Substitutions in a nanobody designed against an actinomycete response regulator

The target was a two-component system response regulator from Actinomycetes, possibly a single domain of it.

Target sequence: MLSPAVATRLMGQVRAPAREELSQREIEVLTLVARGGTNEDAAAKLFISEATVKTHLLHAYAKRGVNDRAAAVALALRRGLIELD

Starting nanobody, numbered sequentially along the chain: EVQLVESGGGLVQPGGSLRLSCTASGMDYGLNTYGWYRQAPGNQRELAATIKLVIKETYADSVKGRFTISRDKNTVYLQMNSLKPEDTAVYYCHLEVRGWDKPKRDYWGQGTQVTVSS

Predicted complex (target, then binder):
Amino acid sequence: MLSPAVATRLMGQVRAPAREELSQREIEVLTLVARGGTNEDAAAKLFISEATVKTHLLHAYAKRGVNDRAAAVALALRRGLIELD
Amino acid sequence: EVQLVESGGGLVQPGGSLRLSCTASGMDYGLNTYGWYRQAPGNQRELAATIKLVIKETYADSVKGRFTISRDKNTVYLQMNSLKPEDTAVYYCHLEVRGWDKPKRDYWGQGTQVTVSS
Repeated sequence: MLSPAVATRLMGQVRAPAREELSQREIEVLTLVARGGTNEDAAAKLFISEATVKTHLLHAYAKRGVNDRAAAVALALRRGLIELD
Repeated sequence: EVQLVESGGGLVQPGGSLRLSCTASGMDYGLNTYGWYRQAPGNQRELAATIKLVIKETYADSVKGRFTISRDKNTVYLQMNSLKPEDTAVYYCHLEVRGWDKPKRDYWGQGTQVTVSS
């Protein structure tokens, strides 16, 4: 039988691997669009291009296994990583 | 591994202004909340202002209307106007990071002195 310390370490290692974390920018973009902003609005707020906003959204979708903005926003809201206020 | 480096403190007369900055390194994910806390001699550290991401600011009542927190990339700023002797304190940058799967983490800078005196 494994010791408690070894068992704890092994259980941590065999848990489902953490999905890639959302970047700071990805969360910022998701928050701004969740509040009703367009890609243009988010780009202006963050001082980046609309193309860059779209890239951040596409990366967030891929990291979370979703296909569109509404799904990505809903999932992030449920996890408490973005807020509408 | 994450490092917060504050700067911009100093000596200023009452009514004057200072701009503090705090640059974070070694961090690239998650929901980030930056804060400026302050500690006057003999007192507990207290919150002055926070900014969540780049879009949601909060302020302690004692600094509302005089202090403005803002963020540009990896740097957060505290613009302090209409300074009063009671604003004299060491100001600390704070970063809270919430990840999707990684645990919540808190980071503190080493502090920068602000002195408001004639």

All structures and binding changes came from a model's predictions of each variant's interface, not from measurement.

Round 1. The starting design received L31→V/L53→V/W100→Y. In CDR1, L31 had rested on target I27 and L81, and in CDR2, L53 on target I27, E28 and T31. In CDR3, W100 had lain against target L22, R64, L75, A76, R79 and L81, with backbone hydrogen bonds to E21 and R79. The set was predicted to improve binding, and the variant became the incumbent, the base for further substitutions. V31 made a backbone hydrogen bond to target Q24, V53 kept target E28, and Y100 occupied much of the tryptophan's site. Binder N32 gained a hydrogen bond to the target L81 backbone. Smaller side chains may have let the loops settle better, though no single substitution could be credited.

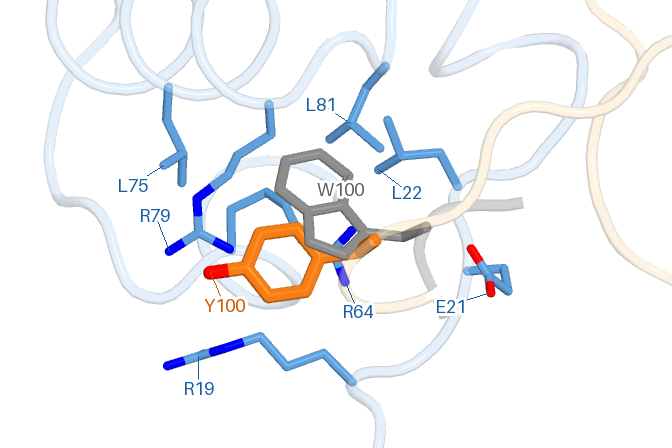
W100→Y, with the old side chain gray, the new one orange, and target R19, E21, L22, R64, L75, R79 and L81 blue. Throughout, dashed lines are the polar contacts of just the one model drawn; the text goes by what most predictions agree on, which may be fewer bonds.

Round 2. R98→G removed a CDR3 side chain that had formed a salt bridge with target E83, hydrogen-bonded to the target G80 backbone and leaned on L81. It was computed to be strongly unfavorable and was dropped. The nanobody could no longer be placed reliably, suggesting that arginine anchored the loop, although glycine's flexibility may also have mattered.

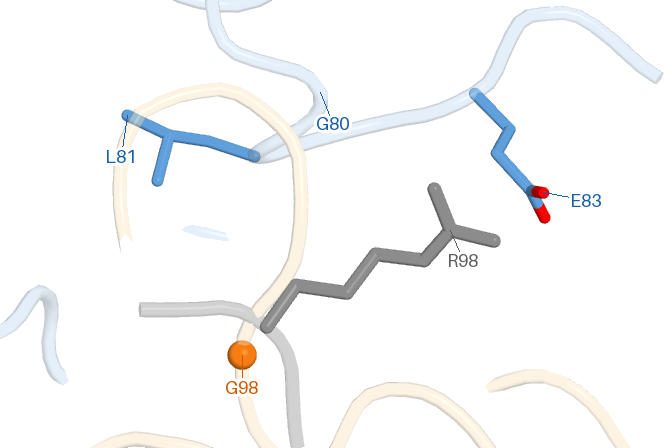
R98→G laid onto the earlier pose, beside target G80, L81 and E83.

Round 3. N32→L/K102→R replaced the CDR1 asparagine bonded to the target L81 backbone and a CDR3 lysine that grazed target E21. The pair was expected to hurt badly, so the incumbent stayed. L32 only brushed the target around L81, and R102 found no lasting partner. Leucine's side chain cannot hydrogen-bond, a plausible cost that was not tested alone.

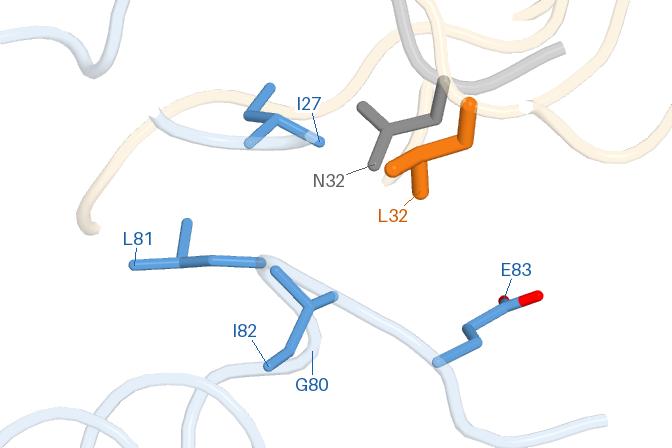
N32→L near target I27, G80, L81, I82 and E83.

Round 4. D28→G/N32→L/Y100→F changed a CDR1 aspartate with no stable contact, the same asparagine, and the tyrosine lying against target R19, R64, L75, R79 and L81. Predicted to impair binding, the set was discarded. L32 again lacked the hydrogen bond, F100 no longer reached target R19 or L75, and the links from binder G30 to target L22 and binder R98 to target E83 disappeared. The cost may have been spread over both loops.

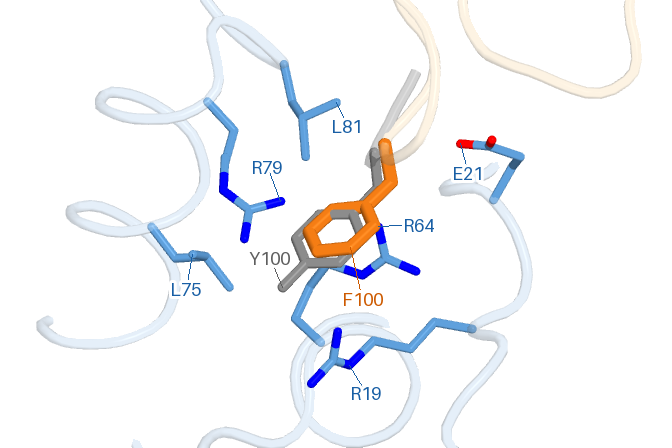
Y100→F among target R19, E21, R64, L75, R79 and L81.

Round 5. K56→R exchanged one positive side chain for another in CDR2, where lysine had skimmed target D85. The substitution was computed to be favorable and entered the incumbent. Arginine touched D85 just as lightly, and binder R105 lost a salt bridge to target E21, so the contacts did not explain the gain.

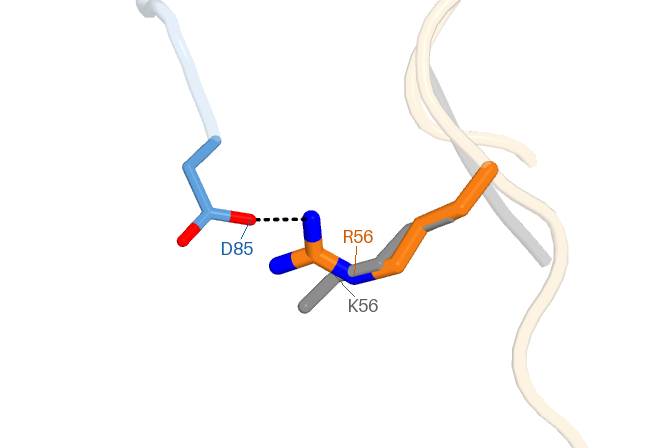
K56→R beside target D85.

Round 6. Y29→N replaced a CDR1 ring that had rested on target E21. This was expected to hurt and was not kept. N29 still touched E21 and added a hydrogen bond to the target L22 backbone, but binder Y34 lost its bond to target Q24, and binder I55 left target E83. The new bond may have come at the price of a poorer fit elsewhere.

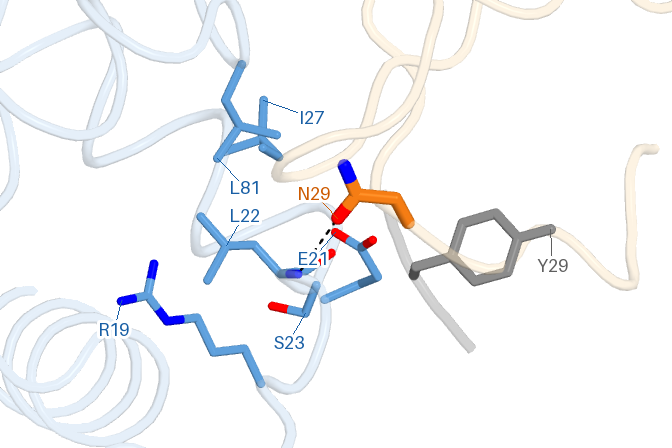
Y29→N near target E21, L22 and S23.

Round 7. V31→L/V54→I enlarged two valines. The backbone of V31 had bonded to target Q24, while V54 in CDR2 had sat against target E28, T31 and L32. The pair was predicted to impair binding severely, leaving the incumbent in place. No dependable binding mode emerged. Crowding was a possible cause, but this round alone could not locate it.

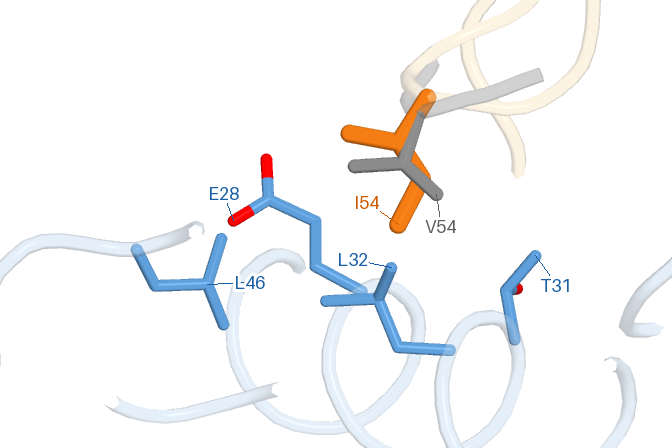
V54→I beside target E28, T31, L32 and L46.

Round 8. D28→I/N32→Q altered the aspartate that lacked a steady partner and lengthened the amide bonded to the target L81 backbone. The result was computed to be highly unfavorable and was set aside. Q32 kept that bond and I28 stayed unengaged, but binder G30 traded its bond to target L22 for one to Q24, and binder Y34 lost its bond to Q24. The longer amide may have displaced CDR1, though isoleucine could also have reshaped the loop.

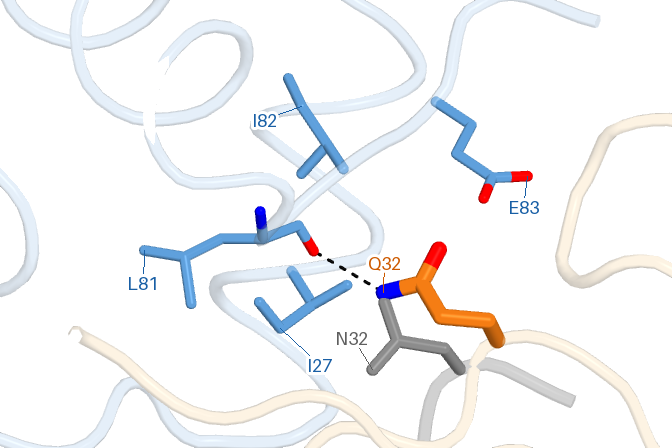
N32→Q near target I27, L81, I82 and E83.

Round 9. V31→L/R98→K changed the valine bonded through its backbone to target Q24 and the arginine paired with target E83. Together they were expected to hurt greatly, and neither was retained. The model found no convincing placement. Lysine keeps the charge but lacks arginine's broad hydrogen-bonding group, which may have mattered, although V31→L could have accounted for the loss.

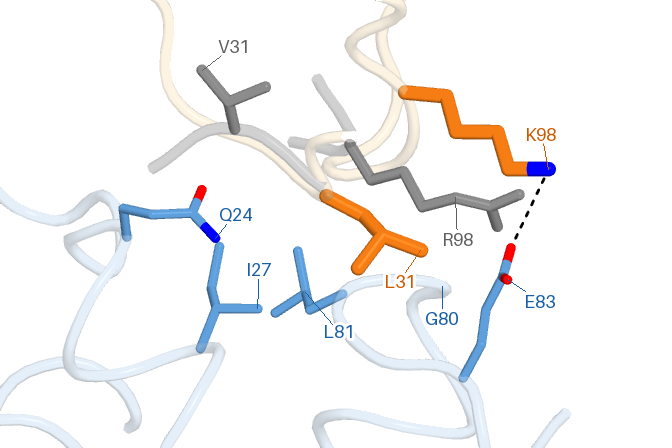
V31→L/R98→K with target Q24, I27, G80, L81 and E83.

Round 10. V54→Y/K102→E put a large ring where valine had met target E28, T31 and L32, and reversed a charge at the edge of target E21. This was predicted to impair binding sharply, and the incumbent stood. The complex was too uncertain for contacts to be read. Excess bulk at 54 and repulsion between binder E102 and target E21 were both plausible.

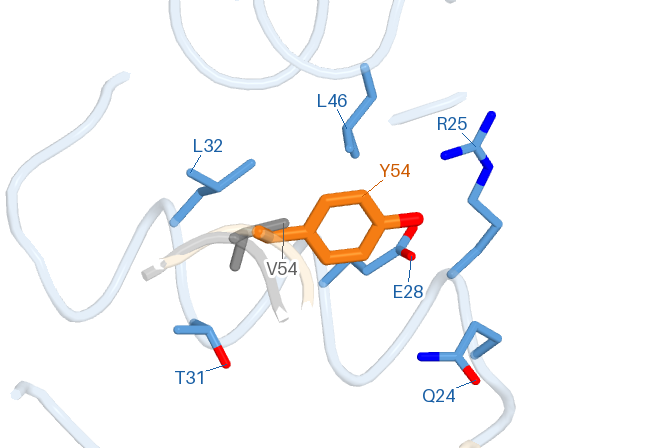
V54→Y laid onto the earlier pose, near target E28, T31 and L32.

Round 11. V54→I was made alone, at the valine facing target E28, T31 and L32. It was computed to be roughly neutral and was not adopted. Isoleucine touched the same residues, so there appeared to be room for an extra carbon. That pointed to V31→L, alone or in combination, as the trouble in round 7.

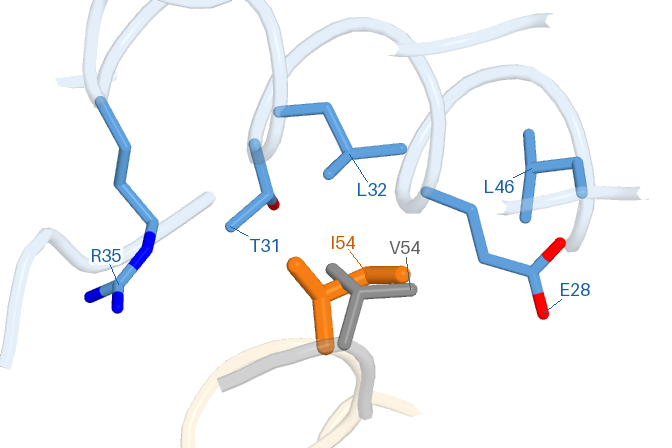
V54→I with target E28, T31, L32, R35 and L46.

Round 12. R56→K/Y100→L/K102→L changed residues lightly touching target D85 (R56) and E21 (K102), plus the tyrosine that met target R64, L75, R79 and L81 and bonded through its backbone to E21. The combination, expected to hurt considerably, was rejected. K56 gained a salt bridge to target D85, but L100 lost target L75 and the E21 bond, and L102 had no stable contact. A poorer fit at 100 and the reversal of round 5 probably both contributed.

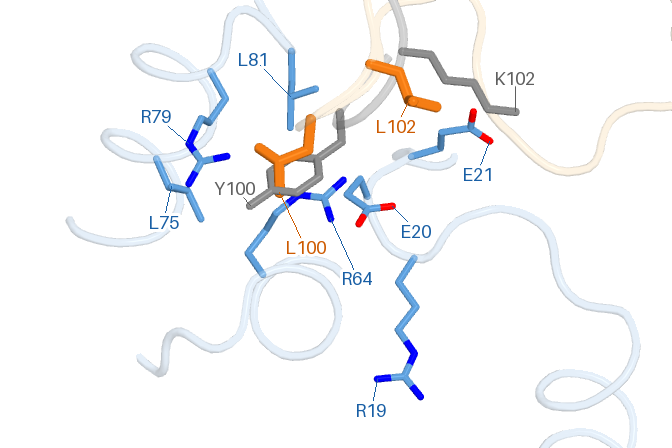
Y100→L/K102→L near target R19, E21, R64, L75, R79 and L81.

Round 13. Y29→N/N32→Q replaced the ring on target E21 and the amide bonded to the target L81 backbone. The pair was computed to be unfavorable and went no further. N29 bonded to the target L22 backbone, while binder G30 lost its own bond there and Q32 merely grazed target L81. The links from binder Y34 to target Q24 and binder K52 to target E83 also broke, suggesting a disturbance that spread beyond CDR1.

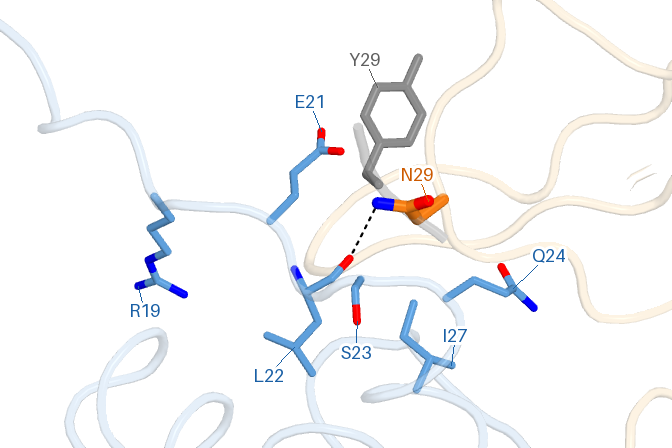
Y29→N beside target E21, L22, S23 and Q24.

Round 14. V53→L/G99→R/Y100→H altered the valine on target E28, a CDR3 glycine that skimmed target E21 and L81, and the tyrosine beside target R64 and R79. The set was predicted to impair binding heavily, so the incumbent remained. No trustworthy arrangement was found, leaving the cause unresolved. Histidine may have filled the tyrosine's site poorly, or either larger residue may have crowded its loop.

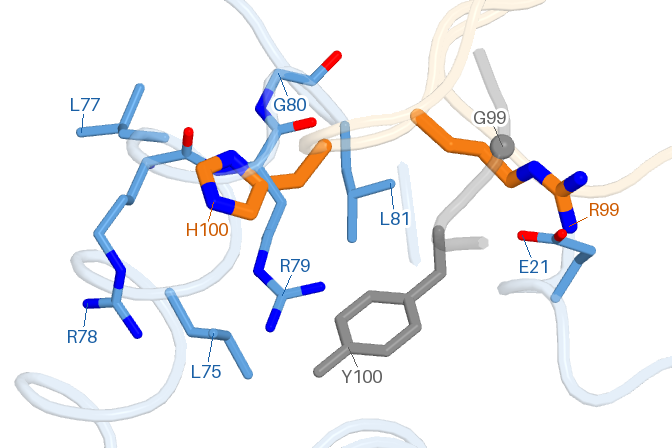
G99→R/Y100→H laid onto the earlier pose, near target E21, L75, R79 and L81.

Round 15. Y29→F/V31→I removed the hydroxyl from the ring on target E21 and enlarged the valine bonded to target Q24. This was computed to be very unfavorable and was abandoned. The nanobody's position became uncertain, as in the other variants that enlarged V31. That suggested tight space at 31, though the lost hydroxyl could not be excluded.

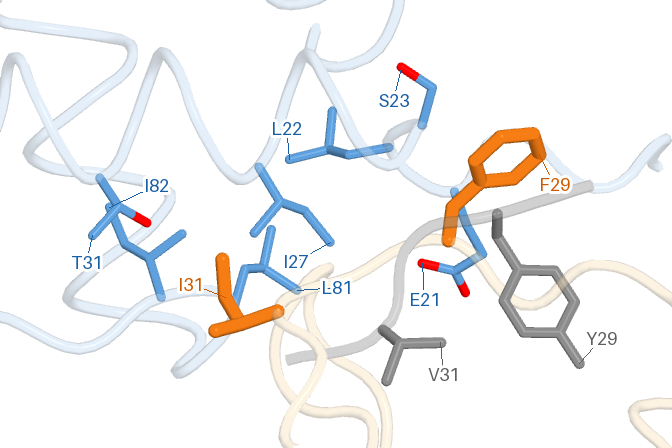
Y29→F/V31→I laid onto the earlier pose, near target E21, L22, I27 and L81.

Round 16. G99→K/Y100→D placed opposite charges side by side in CDR3. G99 had brushed target E21 and L81, while Y100 had rested on target R64, L75, R79 and L81 and bonded through its backbone to E21. The pair was expected to help, and the variant became the incumbent. D100 formed salt bridges with target R19, R64 and R79, K99 lay against target E21, and binder D101 gained a backbone-to-backbone bond with target R79. Pairing with the arginines probably outweighed the loss of the ring, and K99 may have softened the repulsion between D100 and nearby target E21. Neither substitution was tested alone.

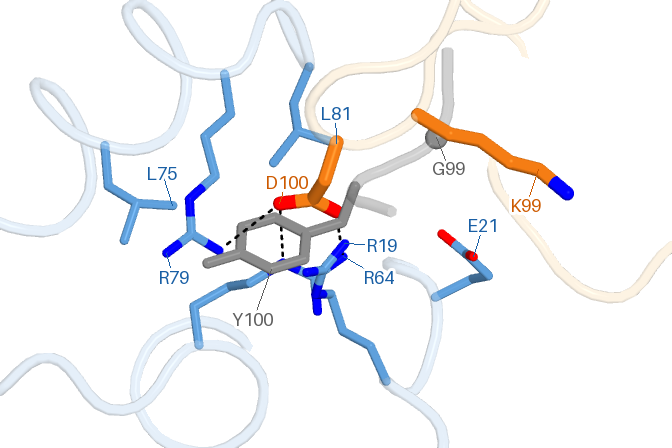
G99→K/Y100→D among target R19, E21, R64, L75, R79 and L81.

Round 17. Y29→L/G30→R replaced the ring on target E21 and the CDR1 glycine whose backbone bonded to that of target L22. The change was predicted to impair binding drastically and was not carried forward. No reliable complex was obtained. Arginine may have been too large for such a close backbone approach, and losing the ring may have added to the cost.

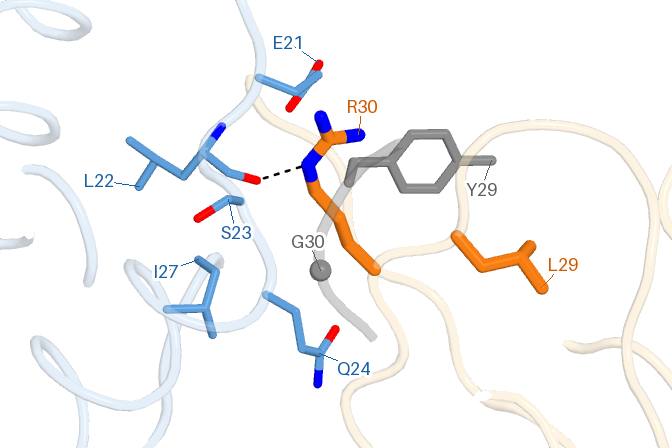
Y29→L/G30→R with target E21, L22, S23, Q24 and I27.

Round 18. G30→H changed only the glycine bonded to target L22. It was expected to hurt, and the incumbent held. H30 lost that bond, settled against target Q24, I27 and L81, and hydrogen-bonded to the L81 backbone. Binder N32 lost its bond there, binder Y29 left target E21, and binder Y34 lost its bond to target Q24. Histidine seemed to win its contacts by displacing its neighbors.

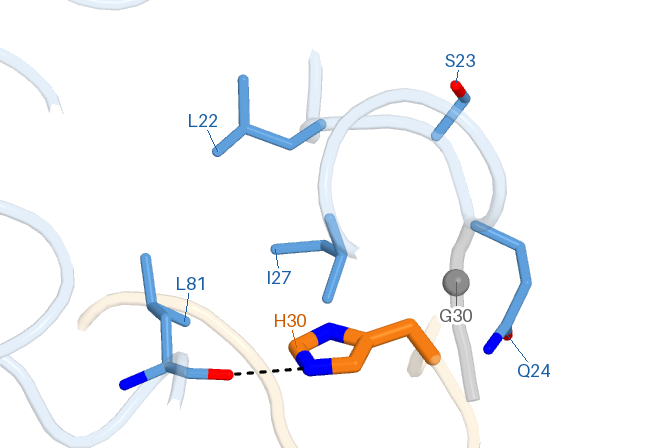
G30→H near target L22, S23, Q24, I27 and L81.

Round 19. G30→P put a rigid ring in place of the same glycine, the backbone partner of target L22. Computed to be unfavorable, it was left out. P30 lay along target L22, S23, Q24 and I27 without the backbone bond, and binder Y34 again lost its bond to target Q24. Proline has no backbone NH and restricts loop shape, either of which could explain the result.

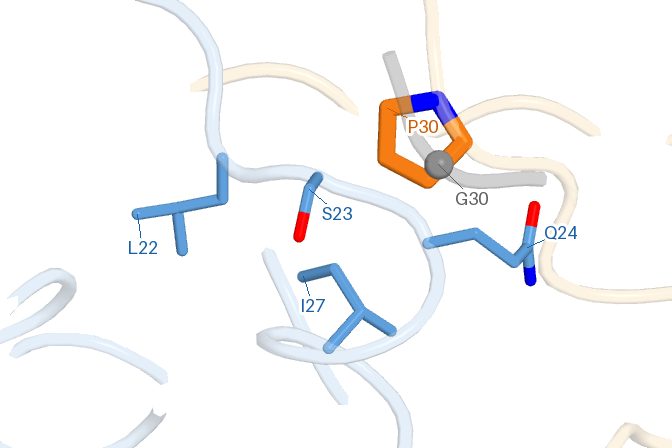
G30→P beside target L22, S23, Q24 and I27.

The best design overall was the incumbent from round 16, which differed from the start by L31→V/L53→V/K56→R/G99→K/W100→D. It was predicted to bind far better than the starting nanobody, and its interface was modelled with confidence.

Final sequence: EVQLVESGGGLVQPGGSLRLSCTASGMDYGVNTYGWYRQAPGNQRELAATIKVVIRETYADSVKGRFTISRDKNTVYLQMNSLKPEDTAVYYCHLEVRKDDKPKRDYWGQGTQVTVSS

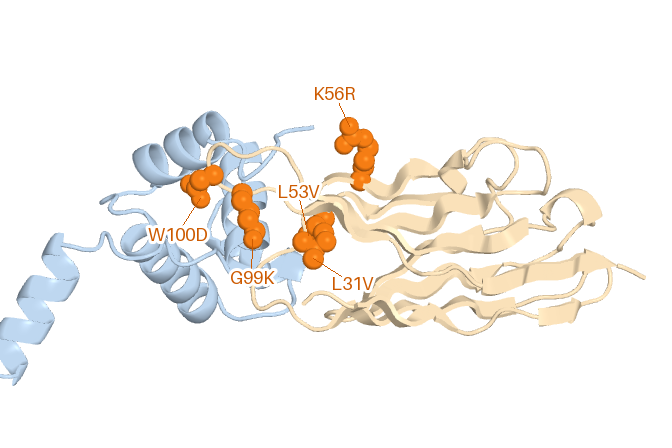
The final complex, with the target pale blue, the nanobody pale orange and the side chains that differ from the start as orange spheres.

Against this target, the predictions favored a CDR3 with complementary charges: arginine at 98 for target E83, and aspartate at 100, accompanied by lysine at 99, for target R19, R64 and R79. In CDR1 they favored a close, hydrogen-bonded fit, with glycine at 30 against the target L22 backbone, valine at 31 beside target Q24, asparagine at 32 reaching the target L81 backbone, and tyrosine at 29 on target E21. In CDR2 they favored modest aliphatic side chains along the target helix bearing E28, T31 and L32, with valine at 53 and valine or isoleucine at 54, as well as arginine at 56. Salt bridges from binder K52 to target E83 and binder R71 to target E28 also supported the modelled interface, though neither position was varied.

The predictions disfavored removing R98, replacing G30 or Y29, and combinations that enlarged V31 or changed N32. New local contacts did not make up for disturbing the CDR1 hydrogen bonds, including the one from binder Y34 to target Q24.